# Side-chain swaps in a nanobody against an AsnC family regulator

The target is an AsnC family transcriptional regulator from Rhodobacterales.

Target sequence: MRCVFVQFRCMPGKTYEVADAIYDREVVSELYSTSGDYDLIAKVYVPADQDVGRFLSENLFDIPGIQRTLTTMTFKAF

Starting nanobody, numbered sequentially rather than by an antibody scheme: QVQLQESGGGLVQPGGSLRLSCAASGFTISSANMSWVRQAPGEGREWVSFIRARDGKTYYADSVKGRFTIARDNVKNTLYLLMDSLKSDDTAVYYCAKHVLGRDHNLDLYWGQGTQVTVSS

Predicted complex (target, then binder):
Amino acid sequence: MRCVFVQFRCMPGKTYEVADAIYDREVVSELYSTSGDYDLIAKVYVPADQDVGRFLSENLFDIPGIQRTLTTMTFKAF
Amino acid sequence: QVQLQESGGGLVQPGGSLRLSCAASGFTISSANMSWVRQAPGEGREWVSFIRARDGKTYYADSVKGRFTIARDNVKNTLYLLMDSLKSDDTAVYYCAKHVLGRDHNLDLYWGQGTQVTVSS
Repeated sequence: MRCVFVQFRCMPGKTYEVADAIYDREVVSELYSTSGDYDLIAKVYVPADQDVGRFLSENLFDIPGIQRTLTTMTFKAF
Repeated sequence: QVQLQESGGGLVQPGGSLRLSCAASGFTISSANMSWVRQAPGEGREWVSFIRARDGKTYYADSVKGRFTIARDNVKNTLYLLMDSLKSDDTAVYYCAKHVLGRDHNLDLYWGQGTQVTVSS
């Protein structure tokens, strides 16, 4: 499993609906609302043998109400 | 090059109907997640409807559910928004948007130019 972080900017008024949908996809271990330019941050587990972009696109990026995202790749847990 | 051109807006009385069109070029409409988004004067953009590429499943904001229908025509490469029972609160510029996966695995939206819908008596 590879860990990546994804931040979501949601359409106005859609943050809780998007958060519920993200959580229901069962691919995130942690999900928080955030201040700043983004509304949510998720810790996402990607199977080590899968393309990260395809995995995110198929599992998270087809949720209605998302305006944009920012993916942060990780390399090592301490 | 990706292009989206909305049309079909206009002036309509409350209770009336309109069909908005979004002609797409540079990509196949059925291969993309597509949205309708609207913006009333002085307000932020409001998501209206979404159609999922892989299975064509459709989603609607509560404010339009039961009144609006999103559809696509793969032969004409066109996205539609069928609007019934229009209310004054539906007055806005309506945008077609393509969901784009960019570099570094980020999602963003590519927008058309918009078409004005005005609902007034």

All structures and outcomes described here are computed predictions, unverified by measurement.

## 1. Position 107

With methionine in place of Leu107, in the binder's CDR3 loop, the variant outperforms the starting design in predicted binding. Both residues rest against target Phe61, Ile66 and Thr69 and form backbone hydrogen bonds with Thr69. These unchanged contacts do not explain the gain, though flexible, unbranched methionine may fit the hydrophobic patch better. This variant becomes the template, the best design so far, on which further swaps are made.

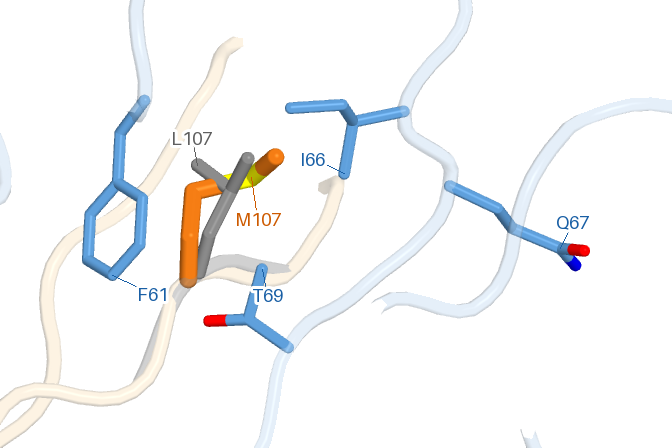
Methionine (orange) in place of binder Leu107 (gray), with target Phe61, Ile66, Gln67 and Thr69 in blue. Throughout, dashed lines are the polar contacts of just the one model drawn; a bond that most other predictions lack is treated as absent in the text.

## 2. Positions 50 and 108

Tryptophan in place of Phe50 and asparagine in place of Asp108 are predicted to make the binder stick far less tightly. In the template, Phe50 of CDR2 lies against target Asp62 and Pro64, while Asp108 meets target Arg68. A larger ring might crowd the target loop, and asparagine gives up a charge complementary to arginine. The variant has no reliable modelled position in which to check either idea, and both swaps are dropped.

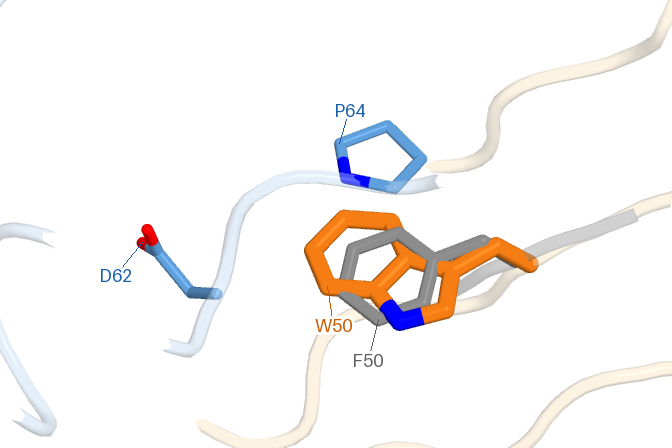
Tryptophan in place of binder Phe50, beside target Asp62 and Pro64.

## 3. Positions 50 and 106

Valine in place of both Phe50 and Asn106 leaves the binder's predicted hold far looser than the template's. Asn106 normally touches target Thr69 and Leu70 and hydrogen-bonds to the backbone of Thr71. A valine side chain can supply neither that bond nor the broad ring that binder Phe50 offers target Pro64. Either loss could matter, but the variant cannot be placed with confidence. The template stands.

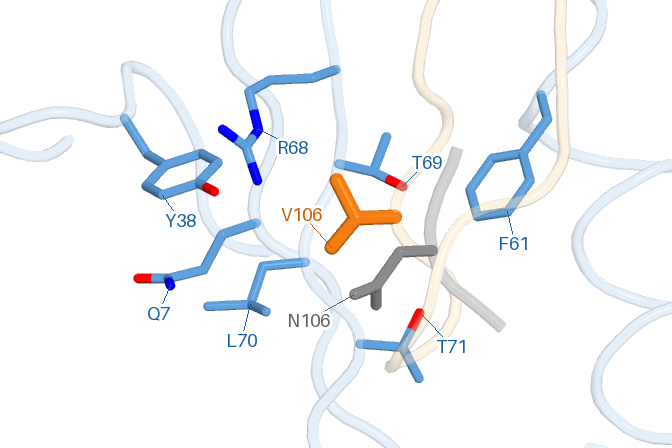
Valine in place of binder Asn106, overlaid on the template's pose near target Thr69, Leu70 and Thr71.

## 4. Positions 50 and 106

With tyrosine in place of Phe50 and serine in place of Asn106, predicted recognition of the target is about the same. Tyrosine keeps the packing against target Asp62 and Pro64 and adds a hydrogen bond to the Asp62 backbone. Serine loses target Thr69 but retains Leu70 and the bond to Thr71. Both swaps may be tolerated because they preserve the original chemistry, or their effects may cancel. Neither is carried forward.

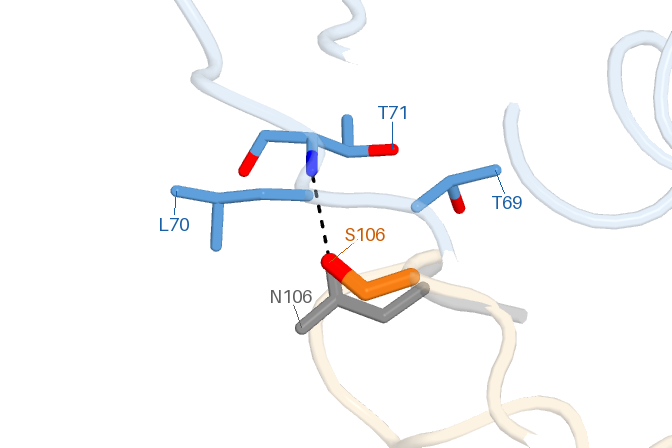
Serine in place of binder Asn106, with target Thr69, Leu70 and Thr71.

## 5. Position 105

The variant with leucine in place of His105 outperforms the template in computed binding. Histidine contacts target Val52, Gly53 and Thr71. Leucine keeps Val52 and Thr71, along with the hydrogen bond from the binder's backbone to Thr71. Since no partner is gained, the likely advantage is a more hydrophobic side chain beside the target's valine. Leu105 joins the template.

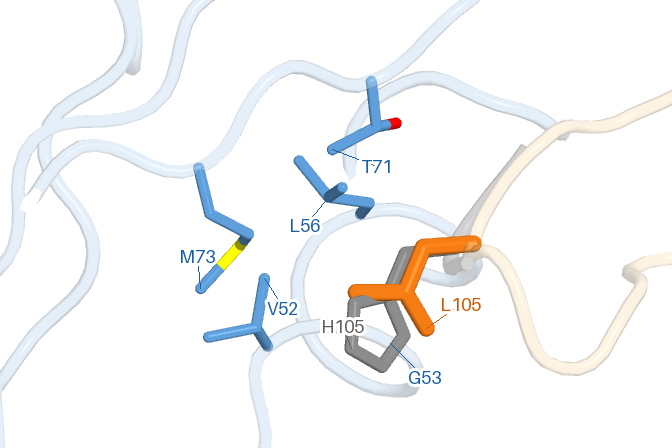
Leucine in place of binder His105, near target Val52, Gly53 and Thr71.

## 6. Positions 106 and 108

Tyrosine in place of Asn106 and serine in place of Asp108 are expected to make the binder stick much less tightly. Asp108 only grazes target Gln67 and Arg68 in this template, whereas Asn106 sits against the target strand and bonds to the Thr71 backbone. Tyrosine may be too bulky for that role, but with paired swaps and no dependable structure, the cause stays open. Neither swap is kept.

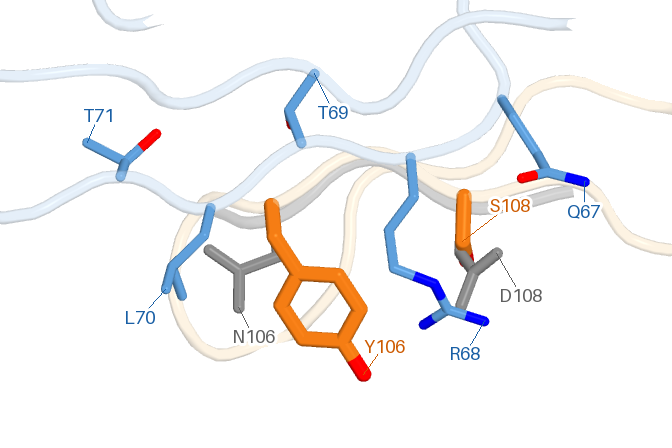
Tyrosine in place of binder Asn106 and serine in place of Asp108, along target Gln67 to Thr71.

## 7. Position 107

Aspartate in place of Met107 leaves the modelled hold on the target far looser. Methionine lies against target Phe61, Ile66 and Thr69, while the aspartate variant finds no convincing binding position. A short, charged side chain would presumably have to shed water to enter this largely nonpolar patch, with little in return. The template keeps Met107.

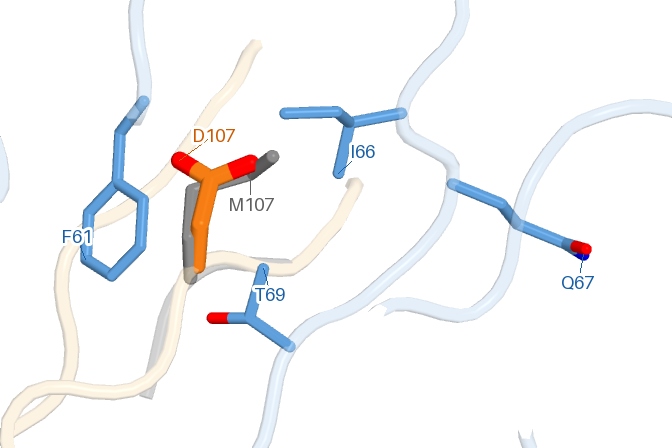
Aspartate in place of binder Met107, with target Phe61, Ile66 and Thr69.

## 8. Positions 33 and 54

With arginine in place of Asn33 and asparagine in place of Arg54, predicted recognition is far poorer. In CDR1, Asn33 scarcely reaches the target, but Arg33 contacts target Ser57, hydrogen-bonds to its backbone and forms a salt bridge with target Asp62. Meanwhile, binder position 54 loses its own bridge to Asp62 and has no lasting contact. The original bridge may be worth more than its replacement, although neither swap is tested alone. Both are discarded.

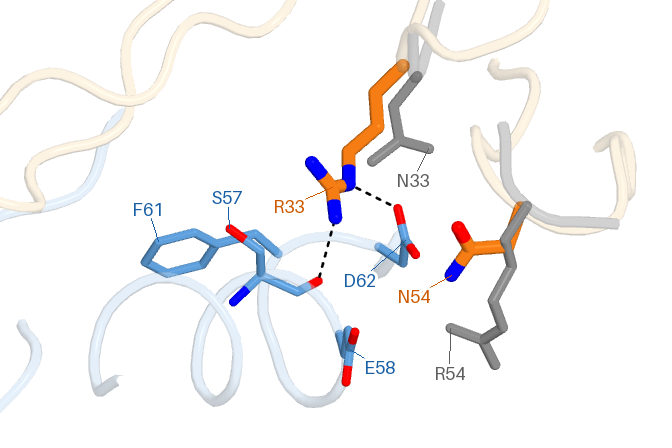
Arginine in place of binder Asn33 and asparagine in place of Arg54, near target Ser57, Phe61 and Asp62.

## 9. Positions 59 and 103

The variant with tryptophan in place of Tyr59 and proline in place of Arg103 surpasses the template in predicted binding. Either ring at binder position 59 rests on target Pro64, and neither residue at 103 touches the target consistently, so the contacts offer no explanation. Proline might restrain CDR3 in a useful shape, but its effect cannot be separated from tryptophan's. Both swaps enter the template.

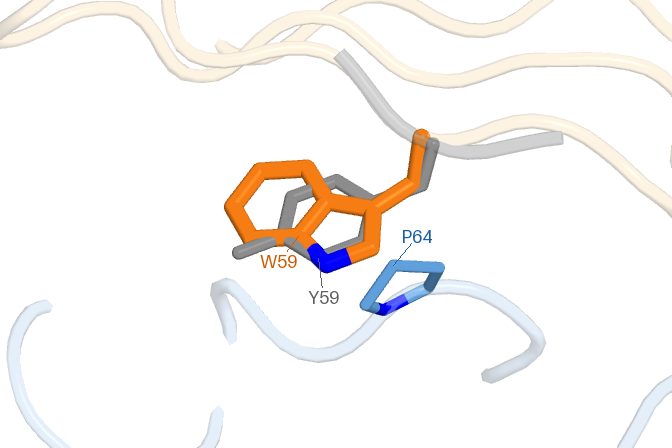
Tryptophan in place of binder Tyr59, beside target Pro64.

## 10. Positions 59 and 104

Phenylalanine in place of Trp59 and tyrosine in place of Asp104 are predicted to make the binder stick far less tightly. Locally, little changes: position 59 still meets target Pro64, and 104 still only brushes target Thr71. Elsewhere, binder Asn33 gains contact with target Asp62, but binder Arg52 loses its salt bridge to that residue, and binder Asn106 loses its packing against target Thr69 and Leu70. This suggests a wider shift in the interface. The template is unchanged.

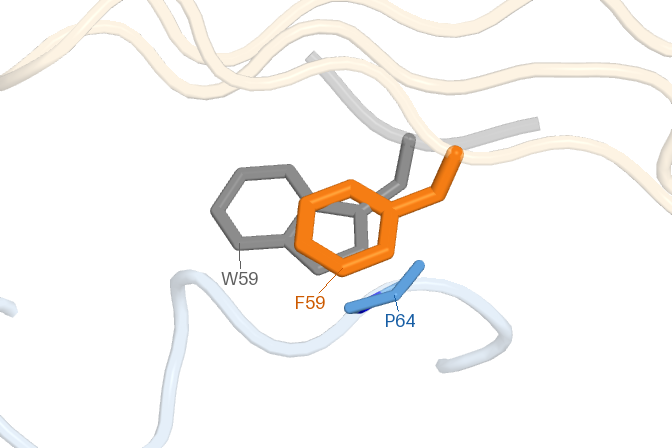
Phenylalanine in place of binder Trp59, beside target Pro64.

## 11. Positions 106 and 107

Aspartate in place of Asn106 and leucine in place of Met107 leave the computed hold looser. Both positions preserve their packing and their hydrogen bonds, to target Thr71 and Thr69 respectively. The decline agrees with the preference for methionine in variant 1, so it is unclear whether the new charge at 106 costs anything. Neither swap is adopted.

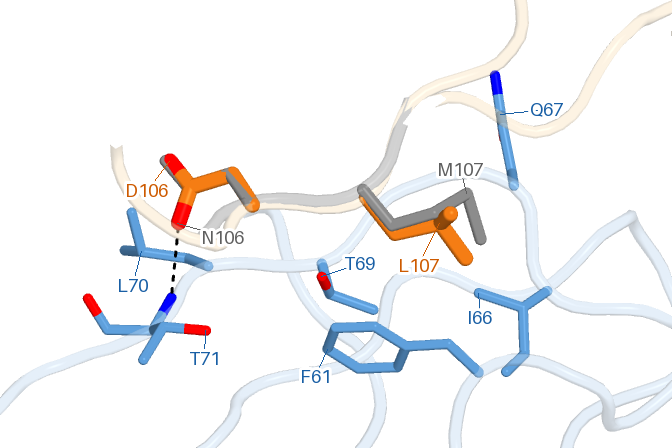
Aspartate in place of binder Asn106 and leucine in place of Met107, with target Phe61, Ile66 and Thr69 to Thr71.

## 12. Position 109

With valine in place of Leu109, modelled recognition of the target is much poorer. This CDR3 leucine lies against target Gln67, on the same strand as Thr69 and Thr71, whereas valine hardly reaches it. Both side chains are hydrophobic, so the loss probably reflects shape: valine is shorter and branches closer to the backbone. Leu109 stays.

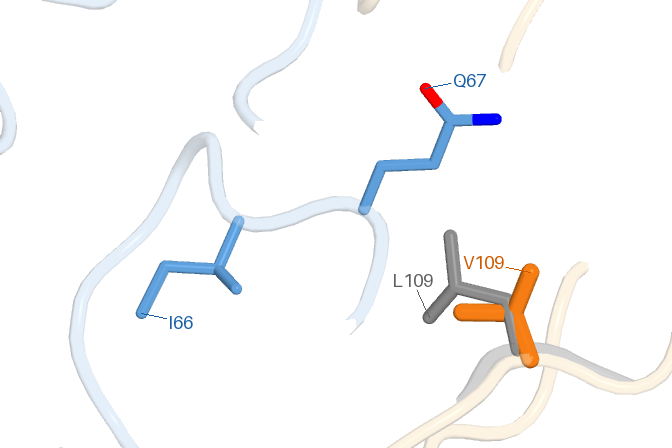
Valine in place of binder Leu109, near target Ile66 and Gln67.

## 13. Positions 33, 101 and 107

The variant with glutamine in place of Asn33 and aspartate in place of both Leu101 and Met107 falls far below the template in predicted binding. Asn33 makes only slight contact, but Leu101 covers target Gly53 and Phe61, and Met107 shares that phenylalanine. No trustworthy complex emerges for the variant. Aspartate at 107 is very damaging alone, so the further cost of a charge at 101, though plausible, is unproven. The template stands.

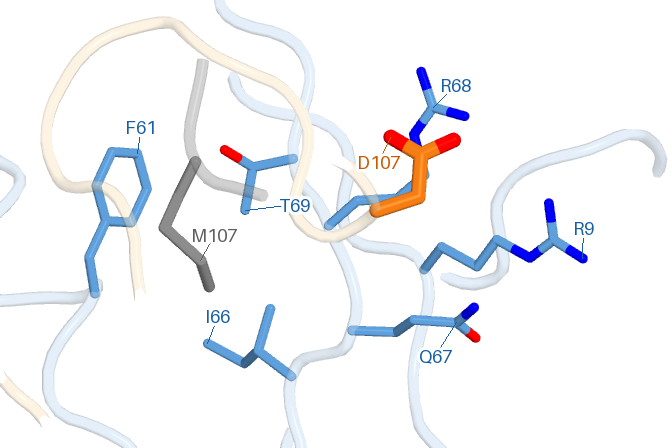
Aspartate in place of binder Met107, overlaid on the template's pose near target Phe61, Ile66 and Thr69.

## 14. Position 105

Put simply, glutamine in place of Leu105 is expected to make the binder stick less tightly. Both residues here touch target Val52, Gly53 and Thr71 and keep the backbone hydrogen bond to Thr71. Glutamine and histidine thus reach the same site as leucine yet fare worse, which suggests that it prefers a nonpolar side chain. Leu105 remains.

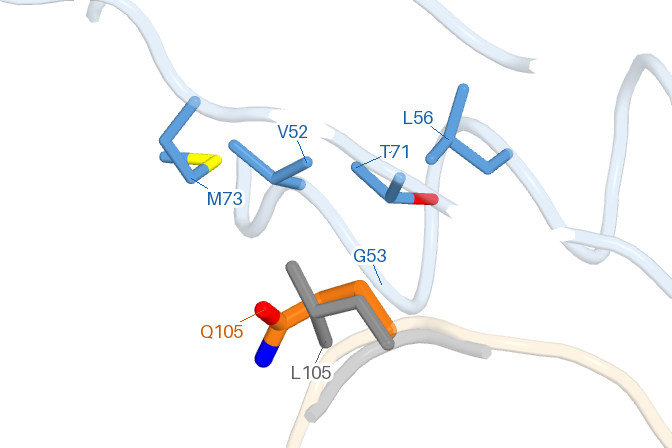
Glutamine in place of binder Leu105, near target Val52, Gly53 and Thr71.

## 15. Positions 31, 59 and 99

Threonine in place of Ser31, tyrosine in place of Trp59 and threonine in place of His99 leave the predicted hold tighter. Position 31 still has no stable contact, 59 stays on target Pro64, and 99 only skims target Phe61.

Elsewhere, binder Asn33, Trp47 and Met107 gain packing against target Asp62, Gly65 and Arg68 respectively, while binder Arg52 loses its salt bridge to Asp62. The binder may be settling into a better fit, though no single swap can be credited. All three pass into the template.

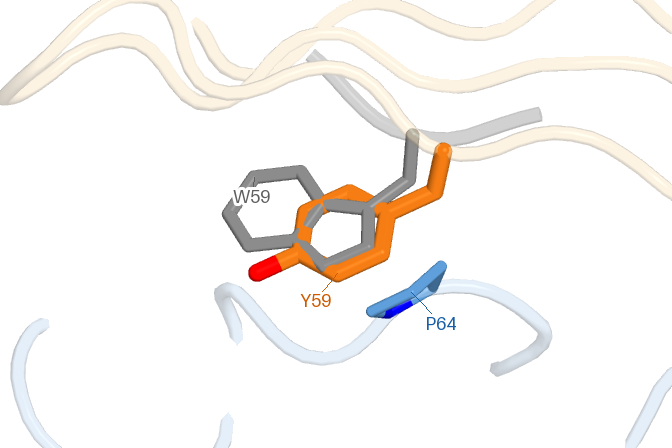
Tyrosine in place of binder Trp59, beside target Pro64.

## 16. Positions 54, 59 and 105

With methionine in place of Arg54, histidine in place of Tyr59 and valine in place of Leu105, computed recognition is far poorer. The swaps remove the charge that pairs with target Asp62, shrink the ring on target Pro64 and shorten the side chain facing target Val52 and Thr71. Any of these could contribute, and the variant's placement is too uncertain to distinguish them. None is kept.

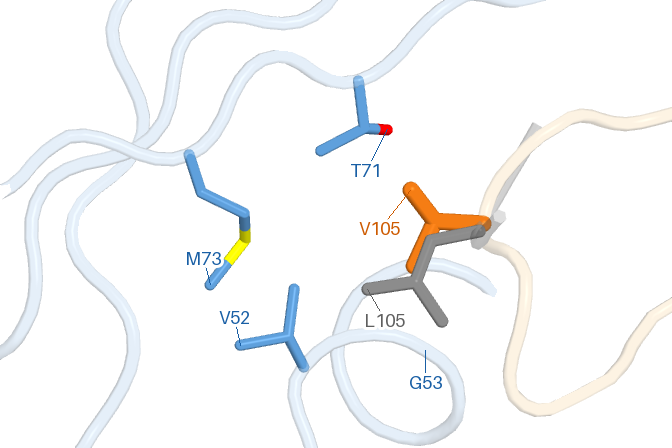
Valine in place of binder Leu105, near target Val52, Gly53 and Thr71.

## 17. Positions 50 and 109

The variant with tyrosine in place of Phe50 and isoleucine in place of Leu109 greatly underperforms the template in predicted binding. Tyrosine again bonds to the backbone of target Asp62, and isoleucine still meets target Gln67. However, binder framework residues Val37 and Trp47 lose target Met11 and Gly65 respectively, and binder Arg54 approaches the like charge of target Arg25. Given variants 4 and 12, branching near the backbone at 109 is the likelier cause, though it is not isolated here. Both swaps are dropped.

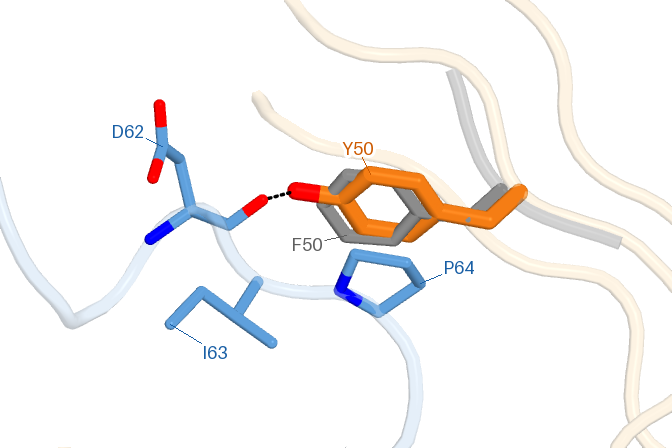
Tyrosine in place of binder Phe50, with target Asp62, Ile63 and Pro64.

## 18. Positions 52, 105 and 107

Threonine in place of Arg52, glycine in place of Leu105 and leucine in place of Met107 are predicted to make the binder stick far less tightly. Threonine hardly reaches target Asp62, glycine gives up the packing against target Val52 and Thr71, and leucine misses target Arg68. Binder Trp47, Leu101 and Trp111 also lose contacts. New ones, from binder Asn33 and Phe50 to target Phe61 and Ile63, apparently cannot compensate. The template is retained.

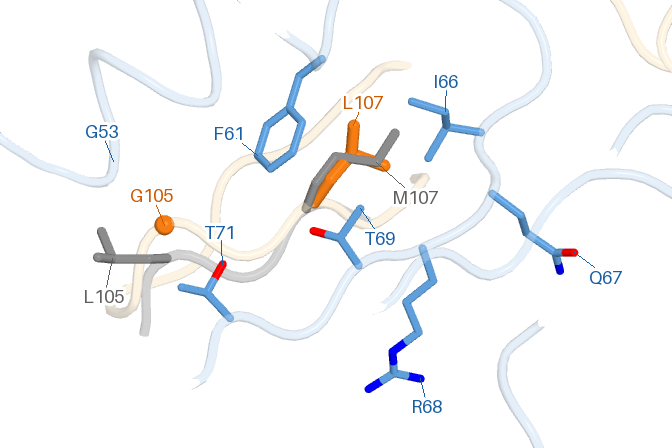
Glycine in place of binder Leu105 and leucine in place of Met107, with target Gly53, Phe61, Ile66, Arg68 and Thr71.

## The resulting design

Variant 15 is the best overall, with predicted binding far better than that of the starting design. It carries Thr31, Thr99, Pro103, Leu105 and Met107, with position 59 back at its original tyrosine.

Final sequence: QVQLQESGGGLVQPGGSLRLSCAASGFTISTANMSWVRQAPGEGREWVSFIRARDGKTYYADSVKGRFTIARDNVKNTLYLLMDSLKSDDTAVYYCAKTVLGPDLNMDLYWGQGTQVTVSS

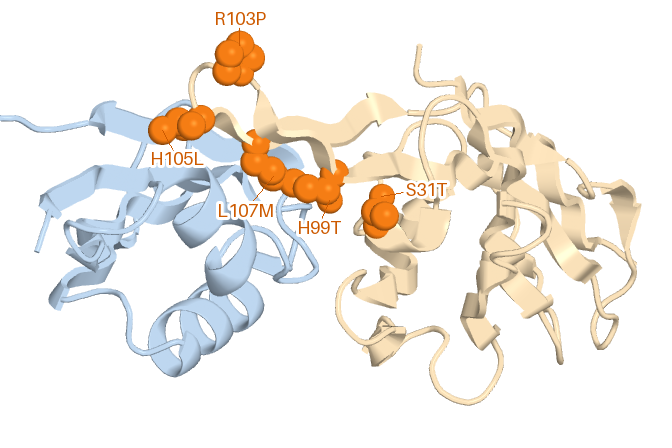
The final complex, with the target in pale blue, the binder in pale orange and side chains that differ from the start as orange spheres.

## What this target wants from a binder

The predictions favor a CDR3 that hydrogen-bonds along the target strand at Thr69 and Thr71 and presents well-fitted hydrophobic side chains. Single swaps give the clearest evidence: leucine at binder position 105 beside target Val52, methionine at 107 against target Phe61 and Ile66, and leucine at 109 against target Gln67. At binder position 106, a small polar residue able to bond to the Thr71 backbone appears suitable.

On the target loop containing Asp62 and Pro64, the favored binder places Phe50 and Tyr59 against the proline and pairs Arg54 with the aspartate, although this evidence comes from combined swaps. Its framework residues Val37, Trp47 and Trp111 cover target Met11.

The predictions argue against aspartate at 107, polar residues at 105 and valine at 109, and less directly against isoleucine at 109, a bulky or nonpolar residue at 106 and removal of Arg54. They favor preserving the existing fit over adding a hydrogen bond or salt bridge at its expense.